# Side-chain replacements in a minibinder against an Actinomycetota nucleotidyltransferase family protein

The target, a nucleotidyltransferase family protein from Actinomycetota, has the sequence: MTSLVDRVRAIAAALDDAAIEWAIGGALALAYATEEPRGTRDIDVNVFVEASDAARVFTALPAGVVYGEADVRAALADDQVRLWWDDTPIDVFFAASPFHLEVATRRRTVPFAGSSIRILAPEDLAVFKAMFDRPKDWVDIDEMAASGTLDRAVCTQRLAVLLGPDDPRVARIAGI

The starting design is a 67-residue minibinder: MREEVIKSAEATIAAFERRGASEKAKRIIAEIRELLSELRAVPSEEDPEFENLVLQIGYALYKLLRQ

Predicted complex (target, then binder):
Amino acid sequence: MTSLVDRVRAIAAALDDAAIEWAIGGALALAYATEEPRGTRDIDVNVFVEASDAARVFTALPAGVVYGEADVRAALADDQVRLWWDDTPIDVFFAASPFHLEVATRRRTVPFAGSSIRILAPEDLAVFKAMFDRPKDWVDIDEMAASGTLDRAVCTQRLAVLLGPDDPRVARIAGI
Amino acid sequence: MREEVIKSAEATIAAFERRGASEKAKRIIAEIRELLSELRAVPSEEDPEFENLVLQIGYALYKLLRQ
Repeated sequence: MTSLVDRVRAIAAALDDAAIEWAIGGALALAYATEEPRGTRDIDVNVFVEASDAARVFTALPAGVVYGEADVRAALADDQVRLWWDDTPIDVFFAASPFHLEVATRRRTVPFAGSSIRILAPEDLAVFKAMFDRPKDWVDIDEMAASGTLDRAVCTQRLAVLLGPDDPRVARIAGI
Repeated sequence: MREEVIKSAEATIAAFERRGASEKAKRIIAEIRELLSELRAVPSEEDPEFENLVLQIGYALYKLLRQ
């Protein structure tokens, strides 16, 4: 049985071999940002190429990751897609804007299973969660703020650039 | 994987102890040592508990490195 840890390492190595820049997001990145363990079975990976490159990204992924033409179409339509490695969801997020290139430069390298991986910076993780704007996302943002890992002004500024200064989510993240 | 995780964690701890760890860093080091003791006690790397401990050790090492 291939563990979640083994699958994350395999995806990271495959993307490195293909020279595709990446960062782990989701619950794994959140655990580092809040200093609290998170149970998860999902792997959230950001790839810093446009969705038009989806076929190249999918071809590079480990052989256990299943995909087809419908997944390429979903990536093109949504800038994201869920793939499957057996019972493990692999959520792939594509670079939808120049902002995503800046996100790539801010990635954090963290200890992982005796080696390291790259994760989203806490402020960028918070910004993406604010954009998704689900109740669970705001719980996560509040936890990152409470742990002292967020620069609130940075989060506010970045979200304002993406959504405009009058968007209610900008006011909300400013008040966390 | 077990040996890689232990070796990496012990190397990081040793570096901090040589330079004179702060009281906060000493508490984090104690946490990491407890996690390593638990990891050693899990017989199989296929046990879900093993994976959970590996993840927790990574998180605790990151906390230490920020000291």

The site on the target comprises an N-terminal patch (Ser3 to Arg9), a helix and adjoining loop (Leu28 to Pro37), and a largely nonpolar strand and loop (Val110 to Gly114). The binder lays helix 3 across all three, with support from helix 1. All structures and binding outcomes here are computed predictions, not measurements. Each mutant is compared with the baseline, the best design so far.

## 1. E51K and Y59F

Binder Glu51 hydrogen-bonds to target Ser3 and the backbone of Leu4 and Val5, while binder Tyr59 bonds to the target backbone at Glu35 and Glu36. With both replaced, predicted affinity falls. Lys51 forms a salt bridge with target Asp6 and Phe59 reaches target Leu28, but these gains may not repay the hydrogen bonds lost at both positions.

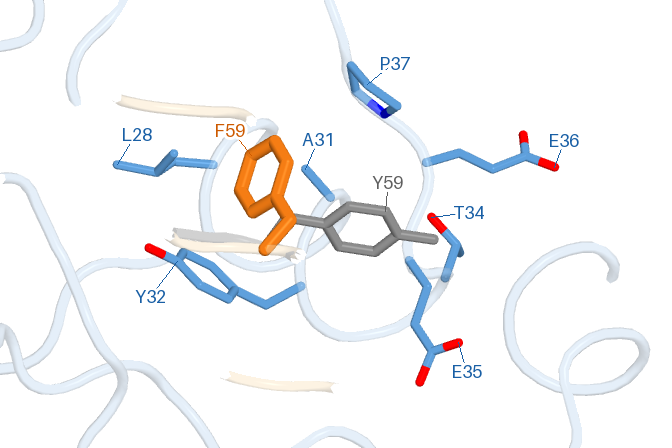
Y59F, with the old side chain gray, the new one orange, and target residues including Leu28, Tyr32 and Glu35 blue. Each close-up shows one of several predicted models, with close polar atoms joined by dashes; only those that persist from model to model count as bonds in the text.

## 2. E51D and L65N

Binder Glu51 lies against target Ser3, Leu4 and Val5, and binder Leu65 against target Pro111. The modelled interface improves, and this mutant becomes the baseline. Asp51 keeps the hydrogen bonds, whereas Asn65 only grazes Pro111. A shorter carboxylate may cap the start of the target helix with less loss of flexibility, although either replacement could be responsible.

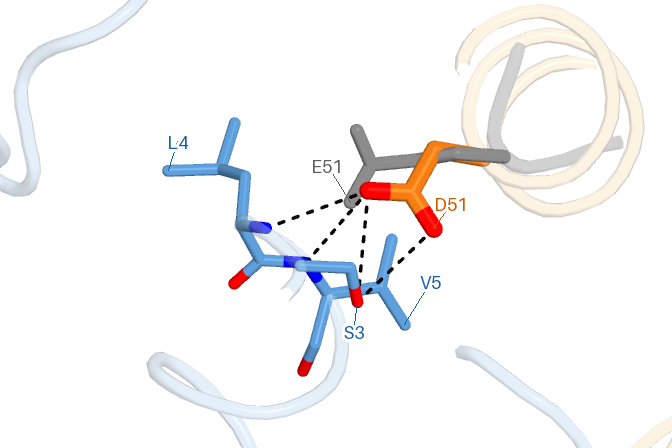
E51D beside target Ser3, Leu4 and Val5.

## 3. D51E and Y59F

Binder Asp51 caps the target's first helix, and binder Tyr59 now rests on target Ala31, Tyr32 and Pro37. Predicted affinity is essentially unchanged, so the baseline stays. Glu51 retains the backbone bonds without the bond to target Ser3, and Phe59 adds target Leu28. The tyrosine hydroxyl appears dispensable, which suggests that lysine was the greater liability in mutant 1.

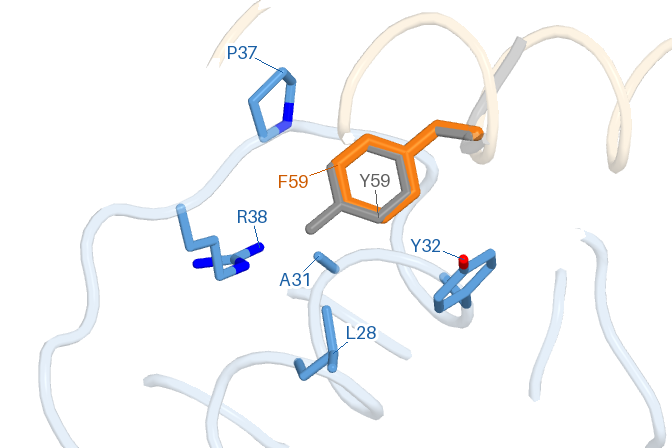
Y59F among target Leu28, Ala31, Tyr32 and Pro37.

## 4. L55Y and L61K

Binder Leu55 sits among target Val5, Leu28 and Phe112, and binder Leu61 touches target Pro111. This mutant is expected to be a much weaker binder. It cannot be placed reliably on the target, so its contacts are unknown. Tyrosine may overfill a nonpolar recess, and lysine may bring charge to a surface poorly suited to it.

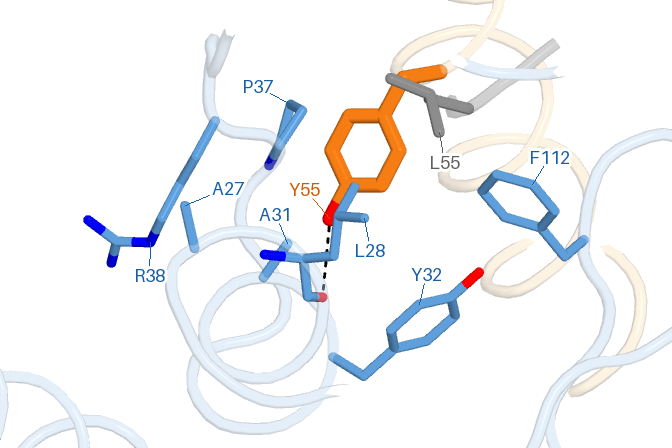
L55Y with target Leu28, Tyr32, Pro37 and Phe112.

## 5. Y62N and K63R

Binder Tyr62 contacts target Tyr32, Val110 and Pro111, while binder Lys63 lies against target Glu35. Predicted affinity rises, and both replacements are carried forward. Asn62 and Arg63 keep the same partners, so the contacts do not explain the gain, though position 62 evidently reaches them without an aromatic ring.

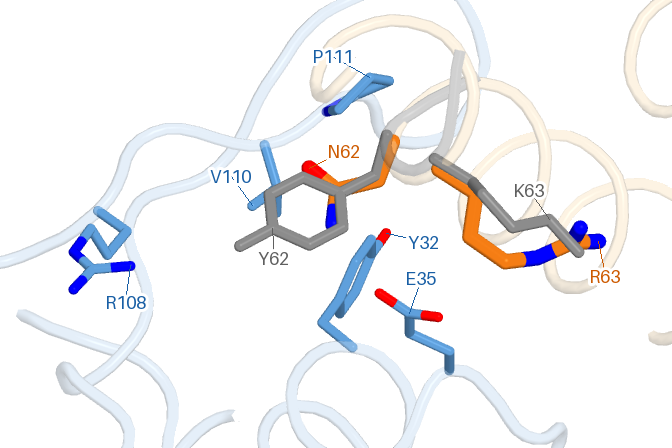
Y62N and K63R near target Tyr32, Glu35, Val110 and Pro111.

## 6. E46W and N62G

Glu46, in a binder loop, brushes target Met1, and binder Asn62 spans target Tyr32, Val110 and Pro111. The modelled interface deteriorates sharply. Trp46 settles against the target's Met1, but Gly62 keeps only a marginal contact with Pro111. Glycine removes packing and may destabilize helix 3, although a cost from tryptophan cannot be excluded.

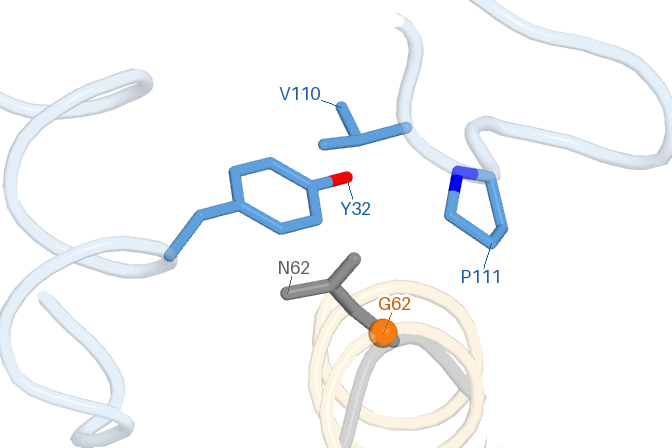
N62G opposite target Tyr32, Val110 and Pro111.

## 7. E4W and G58M

Glu4, on binder helix 1, forms a salt bridge with target Arg9, while binder Gly58 lightly touches target Tyr32 and Pro111. Predicted affinity falls steeply, and no dependable bound arrangement emerges. Tryptophan cannot preserve the charge pair, and methionine may need more room than exists beneath helix 3.

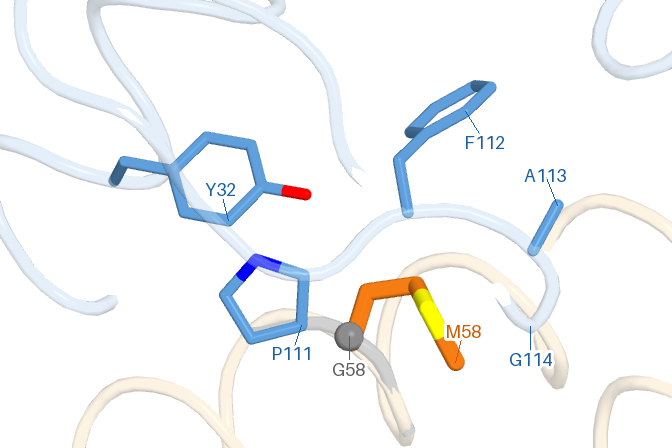
G58M with target Tyr32, Pro111 and Phe112.

## 8. V54P and R66K

Binder Val54 rests on target Val5 and Ala113, and binder Arg66 pairs with target Glu35. A much weaker binder is expected. Lys66 keeps the salt bridge, but Pro54 loses target Val5, and binder Asp51 loses its bonds to the target backbone. Proline, lacking an amide hydrogen, probably distorts this end of helix 3.

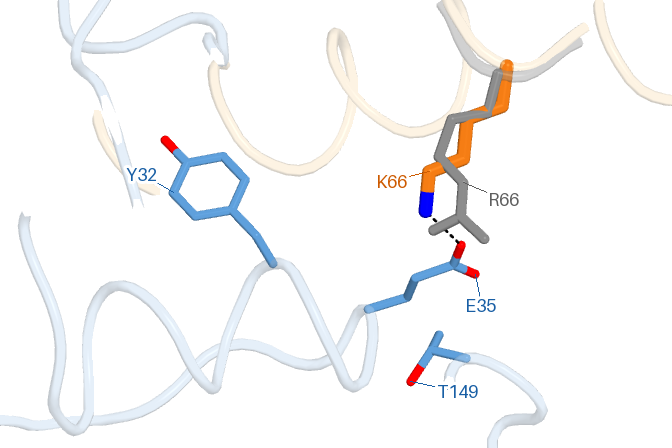
R66K near target Tyr32, Glu35 and Thr149.

## 9. G58M and N62F

Binder Gly58 and Asn62 lie a helical turn apart, both facing target Tyr32 and Pro111, with the glycine scarcely in contact. The modelled interface deteriorates severely, leaving the binder's placement uncertain. Because position 62 previously accommodated tyrosine, crowding by Met58 seems the likelier cause.

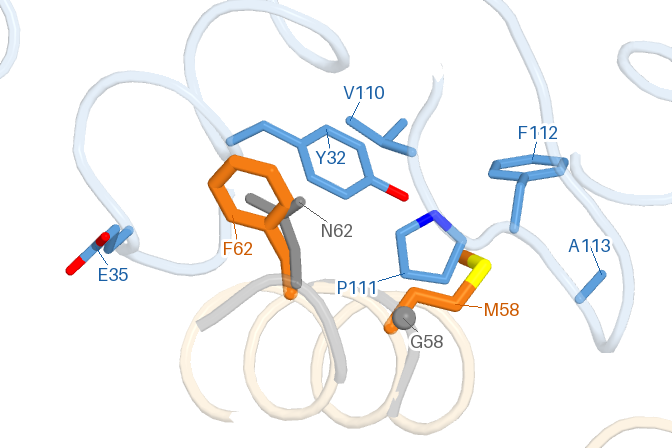
G58M and N62F facing target Tyr32, Val110, Pro111 and Phe112.

## 10. E3A and V54A

Binder Glu3 has no persistent target partner, whereas binder Val54 bridges target Val5 and Ala113. Here predicted affinity falls. Ala3 remains out of contact, Ala54 hardly reaches Ala113, and binder Asp51 again loses its backbone bonds. Valine's bulk plausibly helps seat this end of the helix.

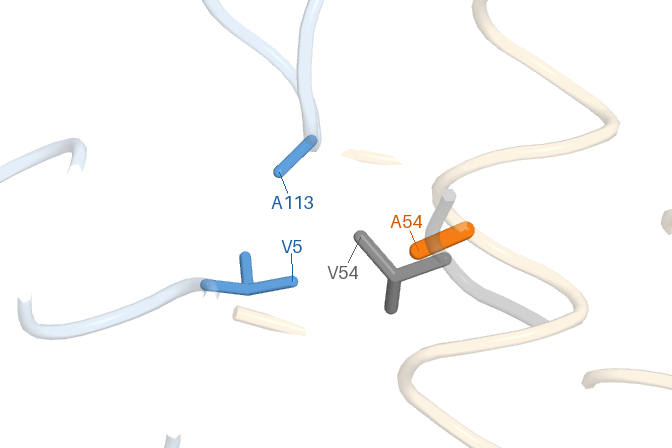
V54A beside target Val5 and Ala113.

## 11. D51N and N65D

Binder Asp51 hydrogen-bonds to target Ser3, Leu4 and Val5, and binder Asn65 skims target Pro111. The mutant is expected to be a weaker binder. Asn51 still touches target Val5 but makes none of those bonds, while Asp65 remains peripheral. A neutral amide probably caps the helix less well, though the new charge at position 65 may also matter.

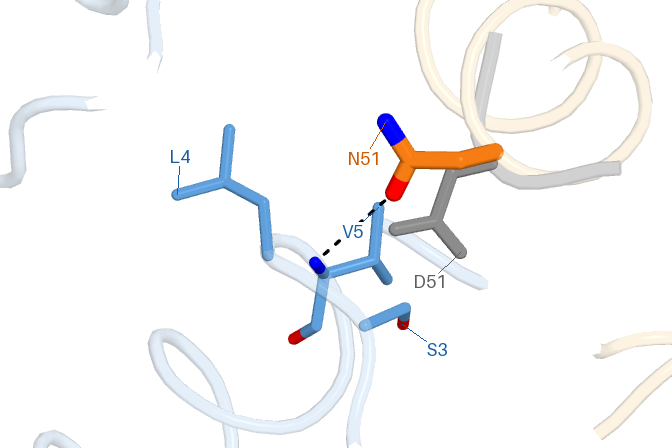
D51N with target Ser3, Leu4 and Val5.

## 12. L55I and Y59I

In the baseline, binder Leu55 contacts target Val5 and Phe112, and binder Tyr59 covers target Ala31, Tyr32 and Pro37. The modelled interface improves, making this the new baseline. Ile55 exchanges Phe112 for target Leu28, and Ile59 adds target Glu35 to the tyrosine's partners. Compact, branched side chains may fit this surface more closely, but their contributions cannot be separated.

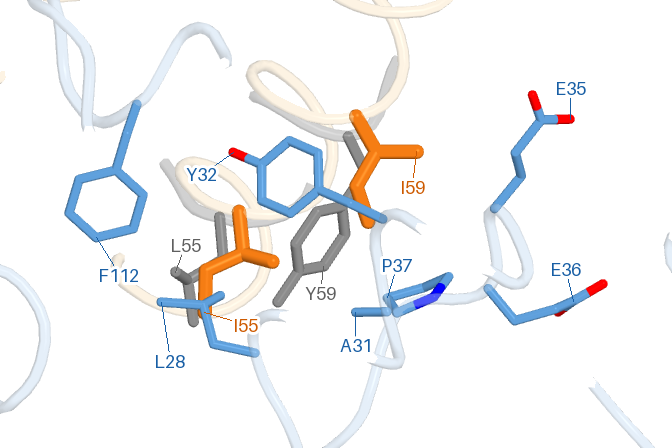
L55I and Y59I among target Leu28, Tyr32, Pro37 and Phe112.

## 13. G58V and R63H

Binder Gly58 makes glancing contact with target Tyr32 and Pro111, and binder Arg63 lies along target Glu35. Predicted affinity falls markedly. His63 retains Glu35, and Val58 presses against target Pro111 and Phe112. Elsewhere, binder Ile55 loses target Leu28 and binder Asp51 loses its bond to target Val5, suggesting that the added bulk at position 58 displaces the helix.

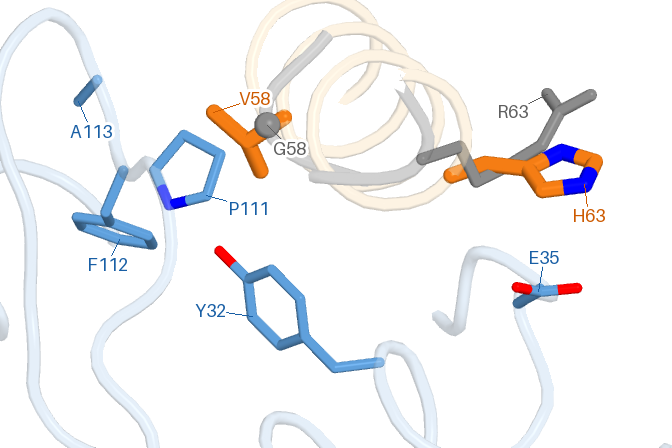
G58V and R63H near target Tyr32, Glu35, Pro111 and Phe112.

## 14. D51I and N52T

Binder Asp51 supplies the bonds to target Ser3, Leu4 and Val5, while its neighbour Asn52 has no stable contact. Predicted affinity holds roughly level, and the baseline is retained. Ile51 nestles against target Leu4 and Val5, Thr52 grazes target Pro37 to Gly39, and binder Phe50 and Val54 gain nonpolar contacts. This packing may offset the lost hydrogen bonds.

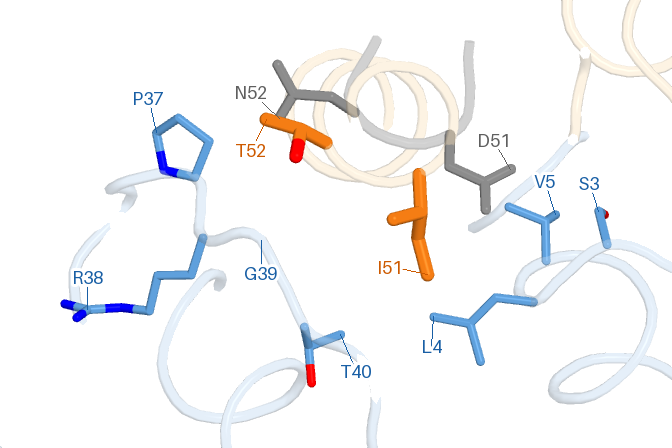
D51I and N52T with target Ser3 to Val5 and Pro37 to Thr40.

## 15. I59V and N65L

Binder Ile59 meets target Ala31, Tyr32, Glu35 and Pro37, and binder Asn65 sits at the edge of target Pro111. The mutant is expected to bind about as well as the baseline and is not adopted. Val59 gives up Pro37 while Leu65 restores packing against Pro111, so the effects may cancel or both be small.

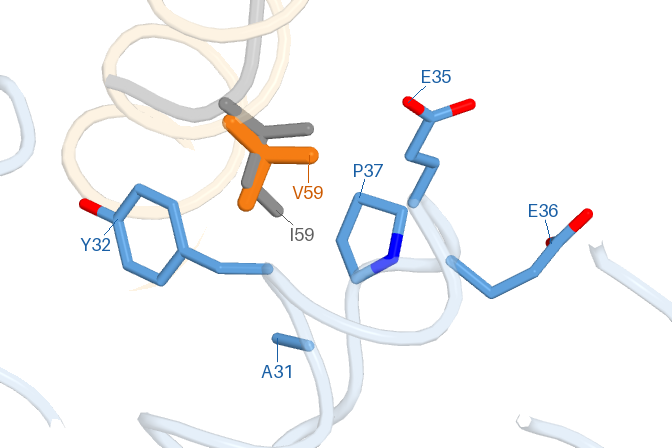
I59V beside target Ala31, Tyr32, Glu35 and Pro37.

## 16. M1F and G58L

The binder's Met1 touches target Val5 and Asp6, and its Gly58 just reaches target Tyr32 and Pro111. The modelled interface deteriorates greatly, with no trustworthy placement from which to read contacts. Obstruction by Leu58 would agree with the other enlargements at this position, although Phe1 may contribute.

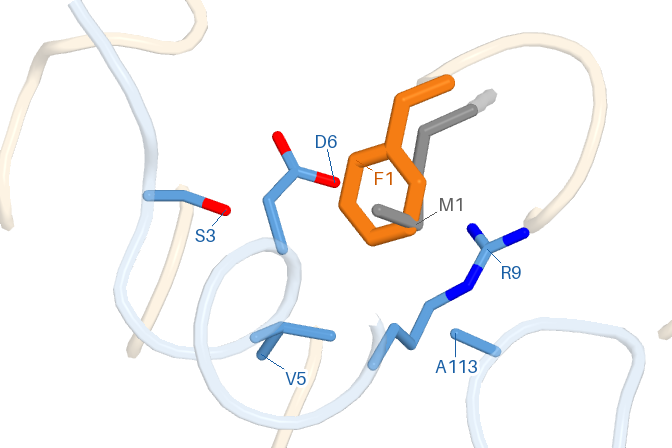
M1F near target Val5, Asp6, Arg9 and Ala113.

## The final design and what the target favors

The best design is mutant 12, which carries E51D, L55I, Y59I, Y62N, K63R and L65N and is expected to be a much stronger binder than the starting design. Its sequence is: MREEVIKSAEATIAAFERRGASEKAKRIIAEIRELLSELRAVPSEEDPEFDNLVIQIGIALNRLNRQ

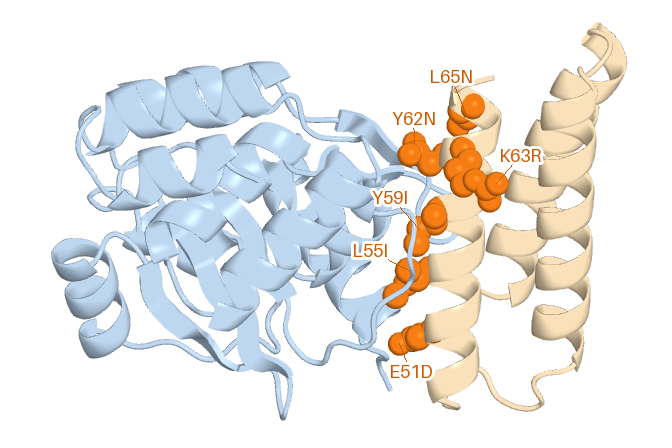
The final complex, with the target pale blue, the binder pale orange, and side chains that differ from the start as orange spheres.

The predictions favor a helix with a compact nonpolar centre. Binder Val54, Ile55, Ile59 and Leu61 cover target Val5, Leu28, Ala31, Tyr32, Pro37, Pro111 and Ala113. Position 62 appears to need a side chain that reaches target Tyr32, Val110 and Pro111, and asparagine suffices. Glycine is favored at position 58: every mutant with a larger residue there fares far worse, although each also carries a second replacement.

Polar contacts flank this centre. Binder Asp51 caps the target's first helix, with glutamate or isoleucine tolerated in the combinations tried. Binder Glu4 pairs with target Arg9, and binder Arg63 and Arg66 meet target Glu35, while position 65 seems to need little contact. As far as paired replacements allow a judgement, the predictions disfavor lysine or asparagine at 51, proline or alanine at 54, tyrosine at 55 together with lysine at 61, glycine at 62 and, most consistently, added bulk at 58.